The starting design is an 88-residue minibinder of three helices, set against an H-NS-like DNA-binding protein from Pseudomonadota. All structures and binding effects described here are computed, not measured.

Target sequence: MTTIDVSALSKDELLKLRKDLDKAIENYDRRQRKEALAAAEAKAREMGFSLAELTGGSAGAEKGTVNPPKYQHPENPELTWTGRGRQPAWIKERLAEGKSLDAFLIAK

Starting design: SERARRRALQRRLAKEMHREMDAAMDRLEAKRKAGKLSEKEFIKLEMKFFRAEQIFLNFKDNEEGLMSPDDLMYMLEAYVIIERKANQ

Predicted structure:
């Protein structure tokens, strides 16, 4: 297995690598979206819908739905939970240790 | 009405995807515990599931609403990614 030592690269080589990685990530995202559309079309056809009816074709500036978090991990502030639905693994582990959800409540 | 029929079909699709993704998250947790999935990758998948779940729950709470195209696409993308990873 070959590892890339980025500290050995010149600035020009680093900038090219960054650009190549950005393009690779964009291509990966494009492929994932194409596969999701195919799966959605298959599901819709099973139920008598076209994909166009499901998506509506809107190009609006709609943001994803975001519910405010209710609980937060004490050591990693990026890990939160709204209190609805599936419990995060870090919550499940803390409850199994006998800890209370109250210990993780966000003060507000 | 046409809107009510469309909502009913969206609800059936979203409910099925959510149920399948939730079951897939159980399999992904098992893979993480077995050392077959890195902690970092598991957290990425778990965060993707939570956002898809938020979309589903908010859609259910709004009895008259249709799922927006962006929300639907996010949920579909999450479904494909999570199911594929859980079945590897």
């Amino acid at each position: 297995m070959t590892t890339i030592d980025v500290s050995a690269l010149s600035k020009d080589e680093l900038l090219k690598l960054r650009k190549d990685l950005d393009k690779a990530i964009e291509n990966y995202d494009r492929r994932q979206r194409k596969e999701a559309l195919a799966a959605a079309e298959a599901k819709a056809r099973e139920m008598g819908f076209s994909l166009a009816e499901l998506t509506g074709g809107s190009a609006g500036a709609e943001k994803g739905t975001v519910n405010p978090p209710k609980y937060q991990h004490p050591e990693n502030p990026e890990l939160t939970w709204t209190g609805r639905g599936r419990q995060p693994a870090w919550i499940k582990e803390r409850l199994a240790e006998g800890k209370s959800l109250d210990a993780f409540l966000i003060a507000k | 009405s046409e809107r009510a029929r469309r909502r009913a079909l969206q609800r059936r699709l979203a409910k099925e995807m959510h149920r399948e993704m939730d079951a897939a998250m159980d399999r992904l947790e098992a893979k993480r515990k077995a050392g077959k999935l890195s902690e970092k990758e598991f957290i990425k998948l778990e965060m993707k599931f939570f956002r898809a779940e938020q979309i589903f729950l908010n859609f259910k709470d709004n009895e008259e609403g249709l799922m927006s195209p962006d929300d639907l696409m996010y949920m579909l993308e999450a479904y494909v990614i999570i199911e594929r990873k859980a079945n590897q």

Binder helix 3 and the beginning of helix 1 lie against a largely helical stretch of the target, from Leu37 to Leu54. The rest of helix 1 joins helix 2 around a target loop, whose Arg86 forms salt bridges with binder Asp22, Asp26 and Glu29. Each mutant is made from the running best, initially this design, and compared with it.

What does L72F, in helix 3, do? It is predicted to be neutral and is not kept. Binder Leu72 rests on target Leu54, and the larger phenylalanine also reaches target Leu51 and Thr55. Binder Tyr79 loses its contact with target Lys43, which may offset the extra packing.

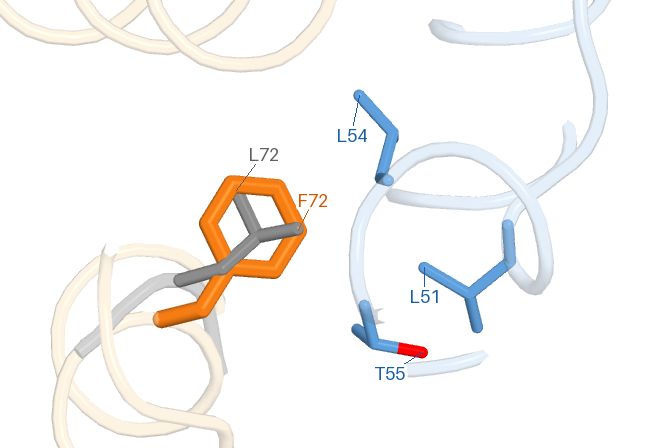
L72F beside target Leu51, Leu54 and Thr55, with the old side chain gray, the new one orange and target residues blue. Throughout, dashed lines are the polar contacts of just the one model drawn; some don't hold up in repeat predictions, and the text doesn't count them.

How does M25F fare in helix 1? Computed binding holds level, so methionine stays. Both side chains lie against target Arg86, suggesting that either can supply a nonpolar surface for the arginine.

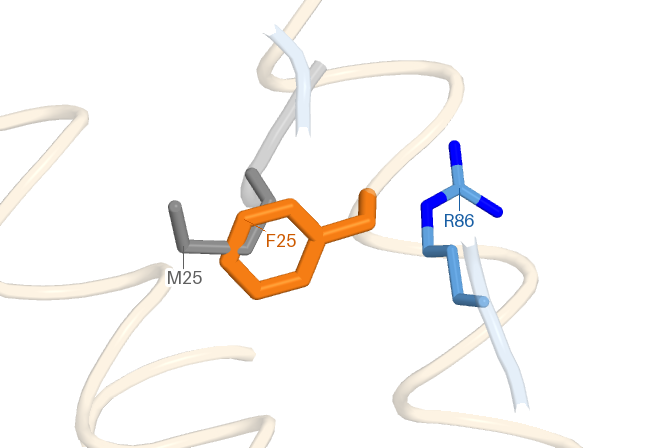
M25F beside target Arg86.

What follows from E20Y, in the same helix? The modelled interaction is about as strong as before, and the change is dropped. Binder Glu20 pairs with target Lys43, whereas tyrosine finds no lasting partner. That salt bridge appears dispensable.

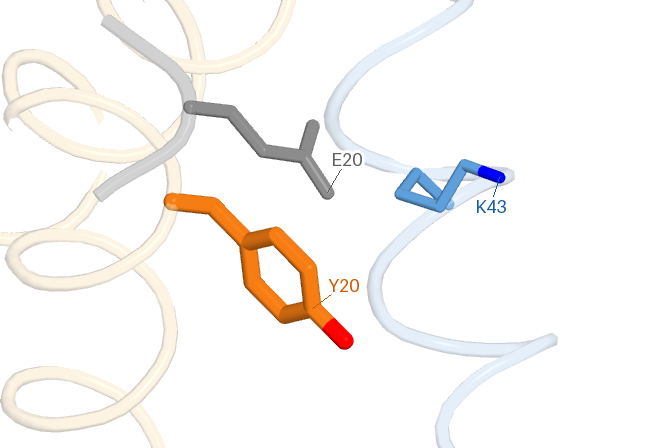
E20Y with target Lys43.

What about F50Q, in helix 2? It is predicted to strengthen binding and becomes the running best. Binder Phe50 lay against target Arg86 and Pro88, while glutamine hydrogen-bonds to the backbone of target Thr80. Binder Gln54 also gains a bond to the backbone of target Arg84. Loops often leave backbone groups available, which may be why an amide suits this spot.

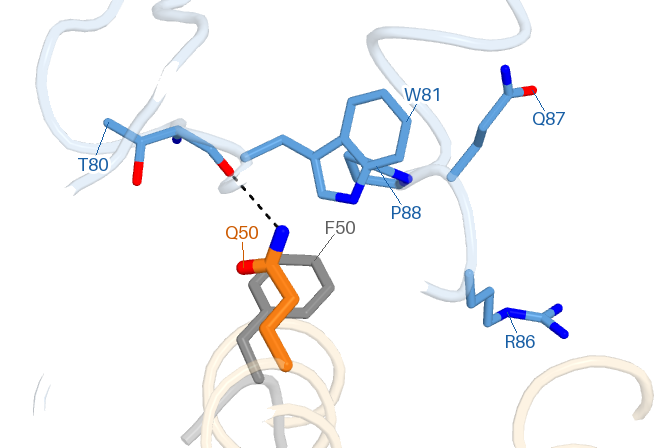
F50Q among target Thr80, Trp81, Arg86, Gln87 and Pro88.

How does the model treat V80Y, in helix 3? The change is predicted to be neutral and is set aside. Binder Val80 touches target Ala39; tyrosine also covers target Glu35 and Ala36 and hydrogen-bonds to that glutamate. Binder Gln54 loses its bond to target Asn67, possibly cancelling the gain.

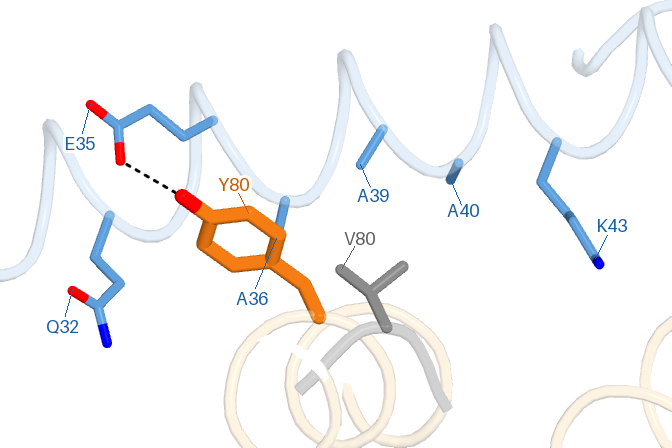
V80Y with target residues including Glu35, Ala36 and Ala39.

What happens with D70G/V80Y/K85Y, all in helix 3? Computed binding goes up, and all three changes are carried forward. Binder Asp70 sat against target Glu62, which glycine only grazes, so a repulsion between acids may be relieved. Binder Tyr80 repeats its earlier contacts, and neither lysine nor tyrosine at 85 has a settled partner. Since V80Y alone made no difference, the gain probably needs at least one of the other changes.

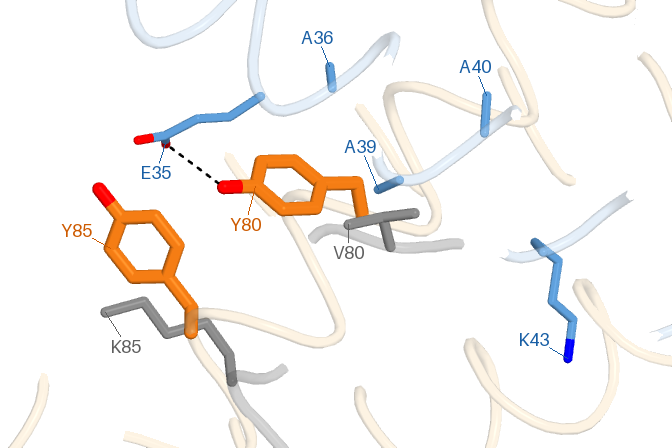
V80Y and K85Y, with target Glu35, Ala36, Ala39, Ala40 and Lys43.

Where does D22E/Q50W/I55L, spanning helices 1 and 2, lead? The modelled interaction gets far weaker, and the mutant is discarded. Glutamate at binder position 22 loses aspartate's salt bridge and backbone hydrogen bond with target Arg86. Binder Trp50 leans on target Trp81 and Thr82 but gives up the bond to Thr80, while binder Leu55 only skims target Thr65 and Val66. This mutant alone cannot assign the blame.

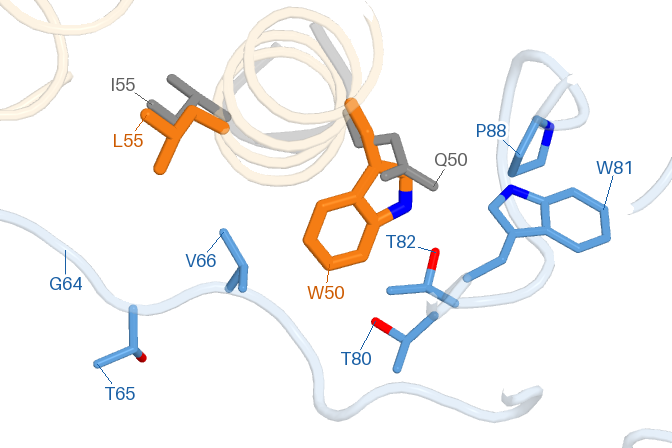
Q50W and I55L, with target residues including Thr65, Val66, Thr80, Trp81 and Thr82.

What comes of L13K/P69G, in helices 1 and 3? The pair is predicted to be beneficial and joins the running best. Binder Lys13 keeps leucine's contact with target Met47 but not Leu54. Binder Pro69 rested on target Ser58, whereas glycine hardly meets the target. The binder shifts, bringing its Gln10 and Leu72 onto target Phe49 and its Leu76 onto target Ala44. This reseating may explain the gain, though neither change can be credited separately.

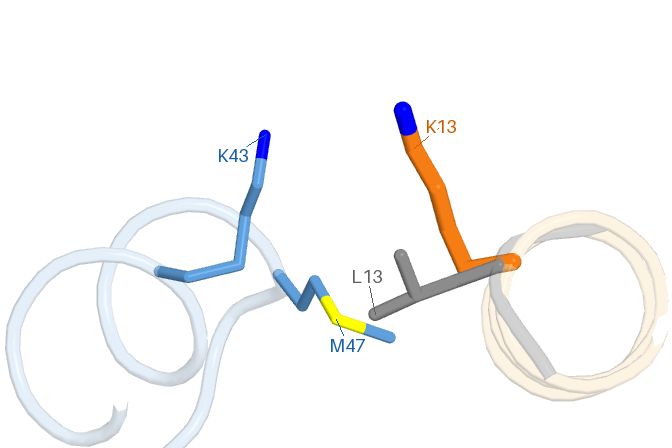
L13K near target Lys43 and Met47, with the old binder superimposed on the new pose.

How does M47Y/S68M/E77W compare? By the model, it is about as likely to bind, and it is not adopted. Binder Tyr47, in helix 2, has no regular partner, and binder Met68, in a loop, reaches target Glu53. In helix 3, position 77 trades a salt bridge with target Arg33 for packing against target Ala36. Gains and losses may balance.

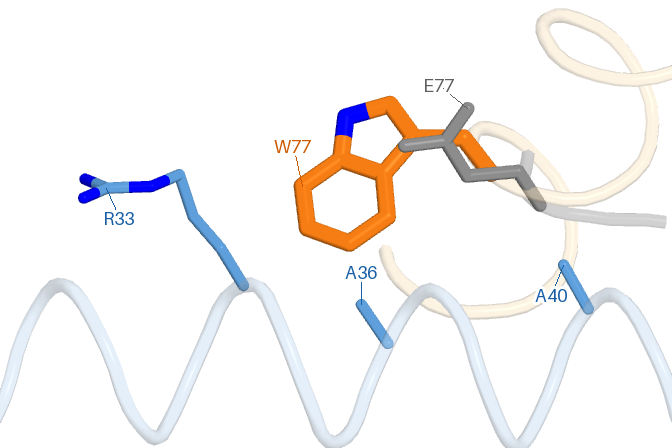
E77W with target Arg33, Ala36 and Ala40.

What does D22E do alone? It is predicted to be neutral, and aspartate remains. The longer acid again loses the bonds to target Arg86. Binder Asp26 and Glu29 still pair with that arginine, perhaps making up for it.

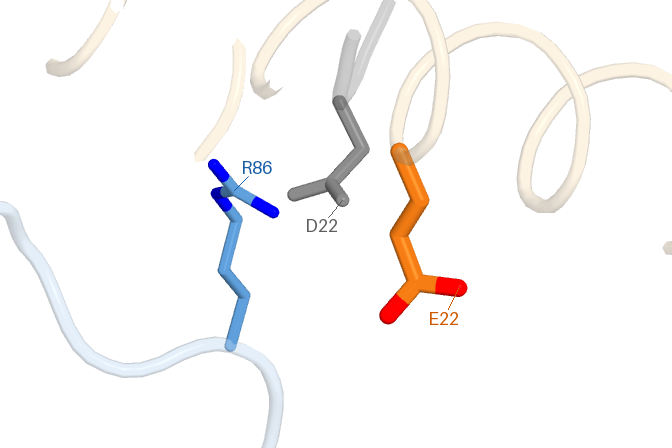
D22E beside target Arg86.

And I55L alone? Computed binding is essentially unchanged, so isoleucine stays. Binder Ile55 now touches target Thr65, a contact that leucine does not hold. With D22E and I55L each tolerated, Q50W is the likeliest cause of the earlier large drop, although the changes may have acted together and the running best has since altered.

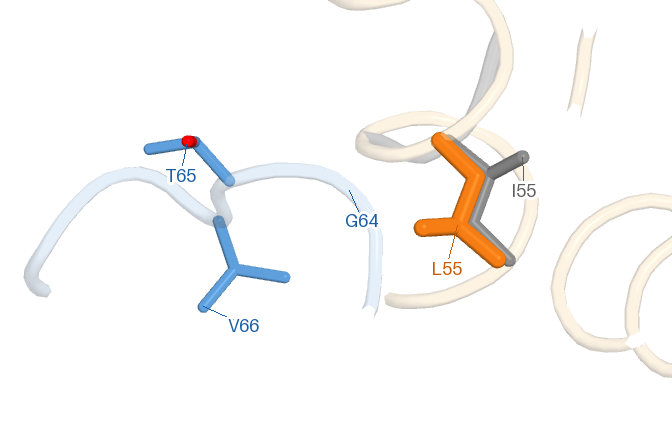
I55L near target Gly64, Thr65 and Val66.

What is the effect of E29F, in helix 1? The modelled interaction stays much the same, and the change is not kept. Binder Glu29 bridges to target Arg86 and Lys92, while phenylalanine settles on target Ala89. Nonpolar contact may compensate for the lost charge pairs.

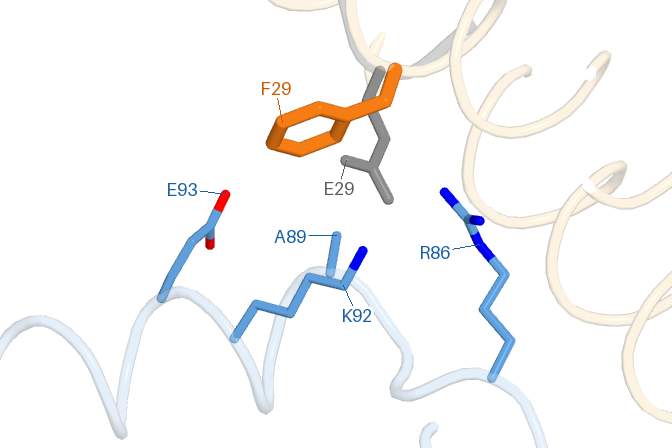
E29F among target Arg86, Ala89, Lys92 and Glu93.

How does D26N, a turn earlier, behave? It is predicted to be neutral, leaving the running best as it is. Asparagine replaces the salt bridge to target Arg86 with a hydrogen bond, which seems sufficient while the neighbouring acids remain.

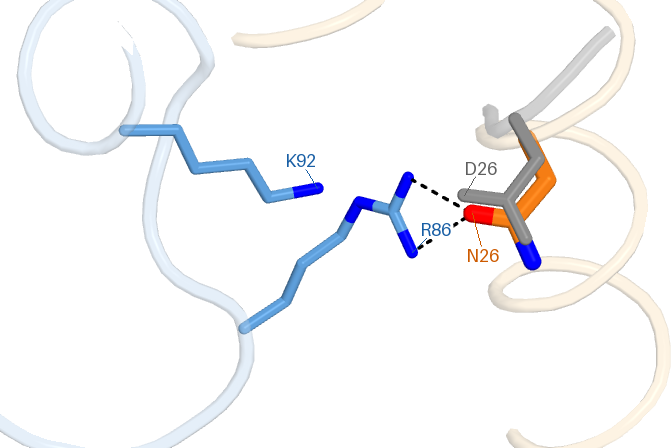
D26N with target Arg86 and Lys92.

What does E46Y bring to helix 2? It is predicted to weaken binding and is rejected. Binder Glu46 lies on target Pro88 and hydrogen-bonds to the backbone of Ala89. Tyrosine keeps the proline contact but bonds to the backbone of target Arg86 instead. Binder Glu29, Arg32 and Phe42 lose their respective contacts with target Lys92, Glu93 and Ala89, suggesting that the bulky ring unsettles the whole patch.

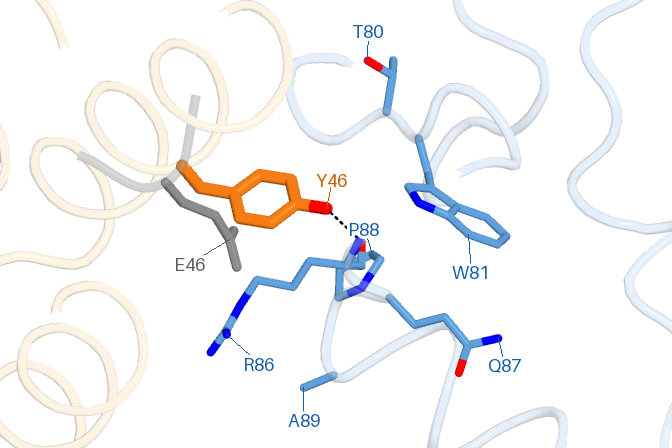
E46Y with target residues including Arg86, Pro88 and Ala89.

What about L57F, further along helix 2? Computed binding hardly moves, and leucine is retained. The ring keeps leucine's contact with target Arg84 and adds Gly85. However, binder Asn58 loses its bond to target Asn67, and binder Lys60 nears the similarly charged target Arg84, which may cancel any benefit.

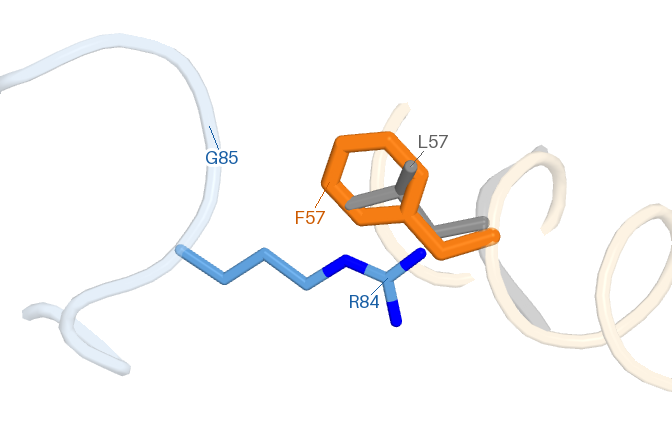
L57F beside target Arg84 and Gly85.

How does Q10M, in helix 1, turn out? The modelled interaction gets stronger, making this mutant the running best. Binder Gln10 touched target Met47 and Phe49. Methionine touches only Phe49, but its nonpolar chain plausibly suits that ring better. New contacts elsewhere, including binder Glu77 with target Leu37 and binder Tyr80 with target Lys43, may contribute.

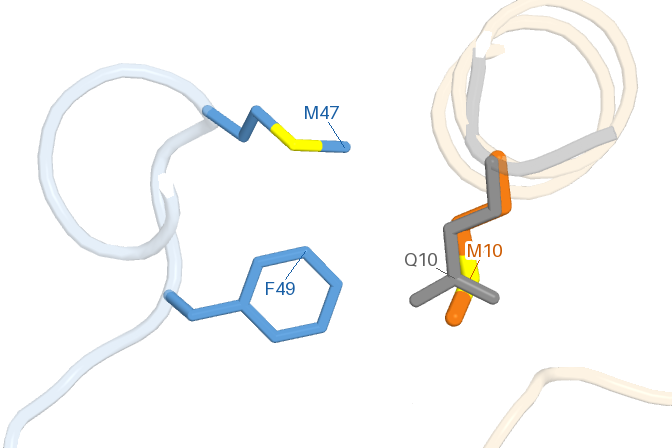
Q10M with target Met47 and Phe49.

What results from L9M/L76S, in helices 1 and 3? The pair is predicted to be deleterious and is dropped. Binder position 9 contacts target Met47 with either side chain. Binder Leu76 covers target Ala40, Lys43 and Ala44, while the small, polar serine no longer reaches Ala44. Lost hydrophobic packing is a plausible cause, but neither change is tested alone.

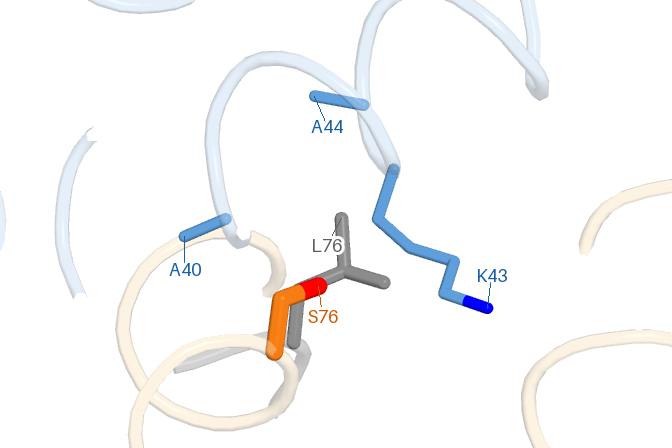
L76S facing target Ala40, Lys43 and Ala44.

The best design overall carries Q10M/L13K/F50Q/P69G/D70G/V80Y/K85Y. By the model, it is far more likely to bind than the starting design, and its interface is predicted with confidence.

Final design: SERARRRALMRRKAKEMHREMDAAMDRLEAKRKAGKLSEKEFIKLEMKFQRAEQIFLNFKDNEEGLMSGGDLMYMLEAYYIIERYANQ

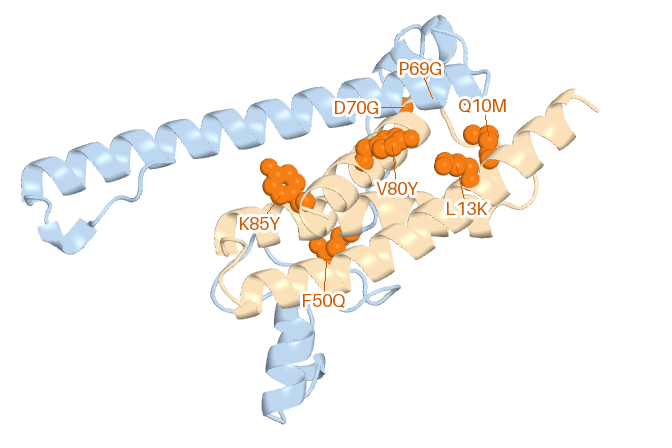
The whole final complex, with the target pale blue, the binder pale orange and side chains that differ from the start as orange spheres.

Along the target's loops, the predictions favor polar partners for the backbone: binder Gln50 for target Thr80, and binder Glu46 for target Ala89, just past the loop. Aromatic residues fare worse at both positions, although tryptophan at 50 is seen only in combination. Target Arg86 sits among binder acids at 22, 26 and 29, each of which tolerates the single replacement tried, and against methionine or phenylalanine at 25.

On the target's helical stretch, the predictions favor nonpolar packing: binder Met10 and Leu72 against target Phe49, and binder Leu76 over target Ala40 and Ala44. They also favor binder Lys13 with Gly69, and Gly70 with Tyr80 and Tyr85, as sets; in the final model, binder Tyr85 hydrogen-bonds to target Asp29. They argue against bulky rings at binder positions 46 and 50 and, less certainly, a small polar residue at 76. Enlarging a side chain that already packs, as at 57 or 72, brings no predicted gain on its own.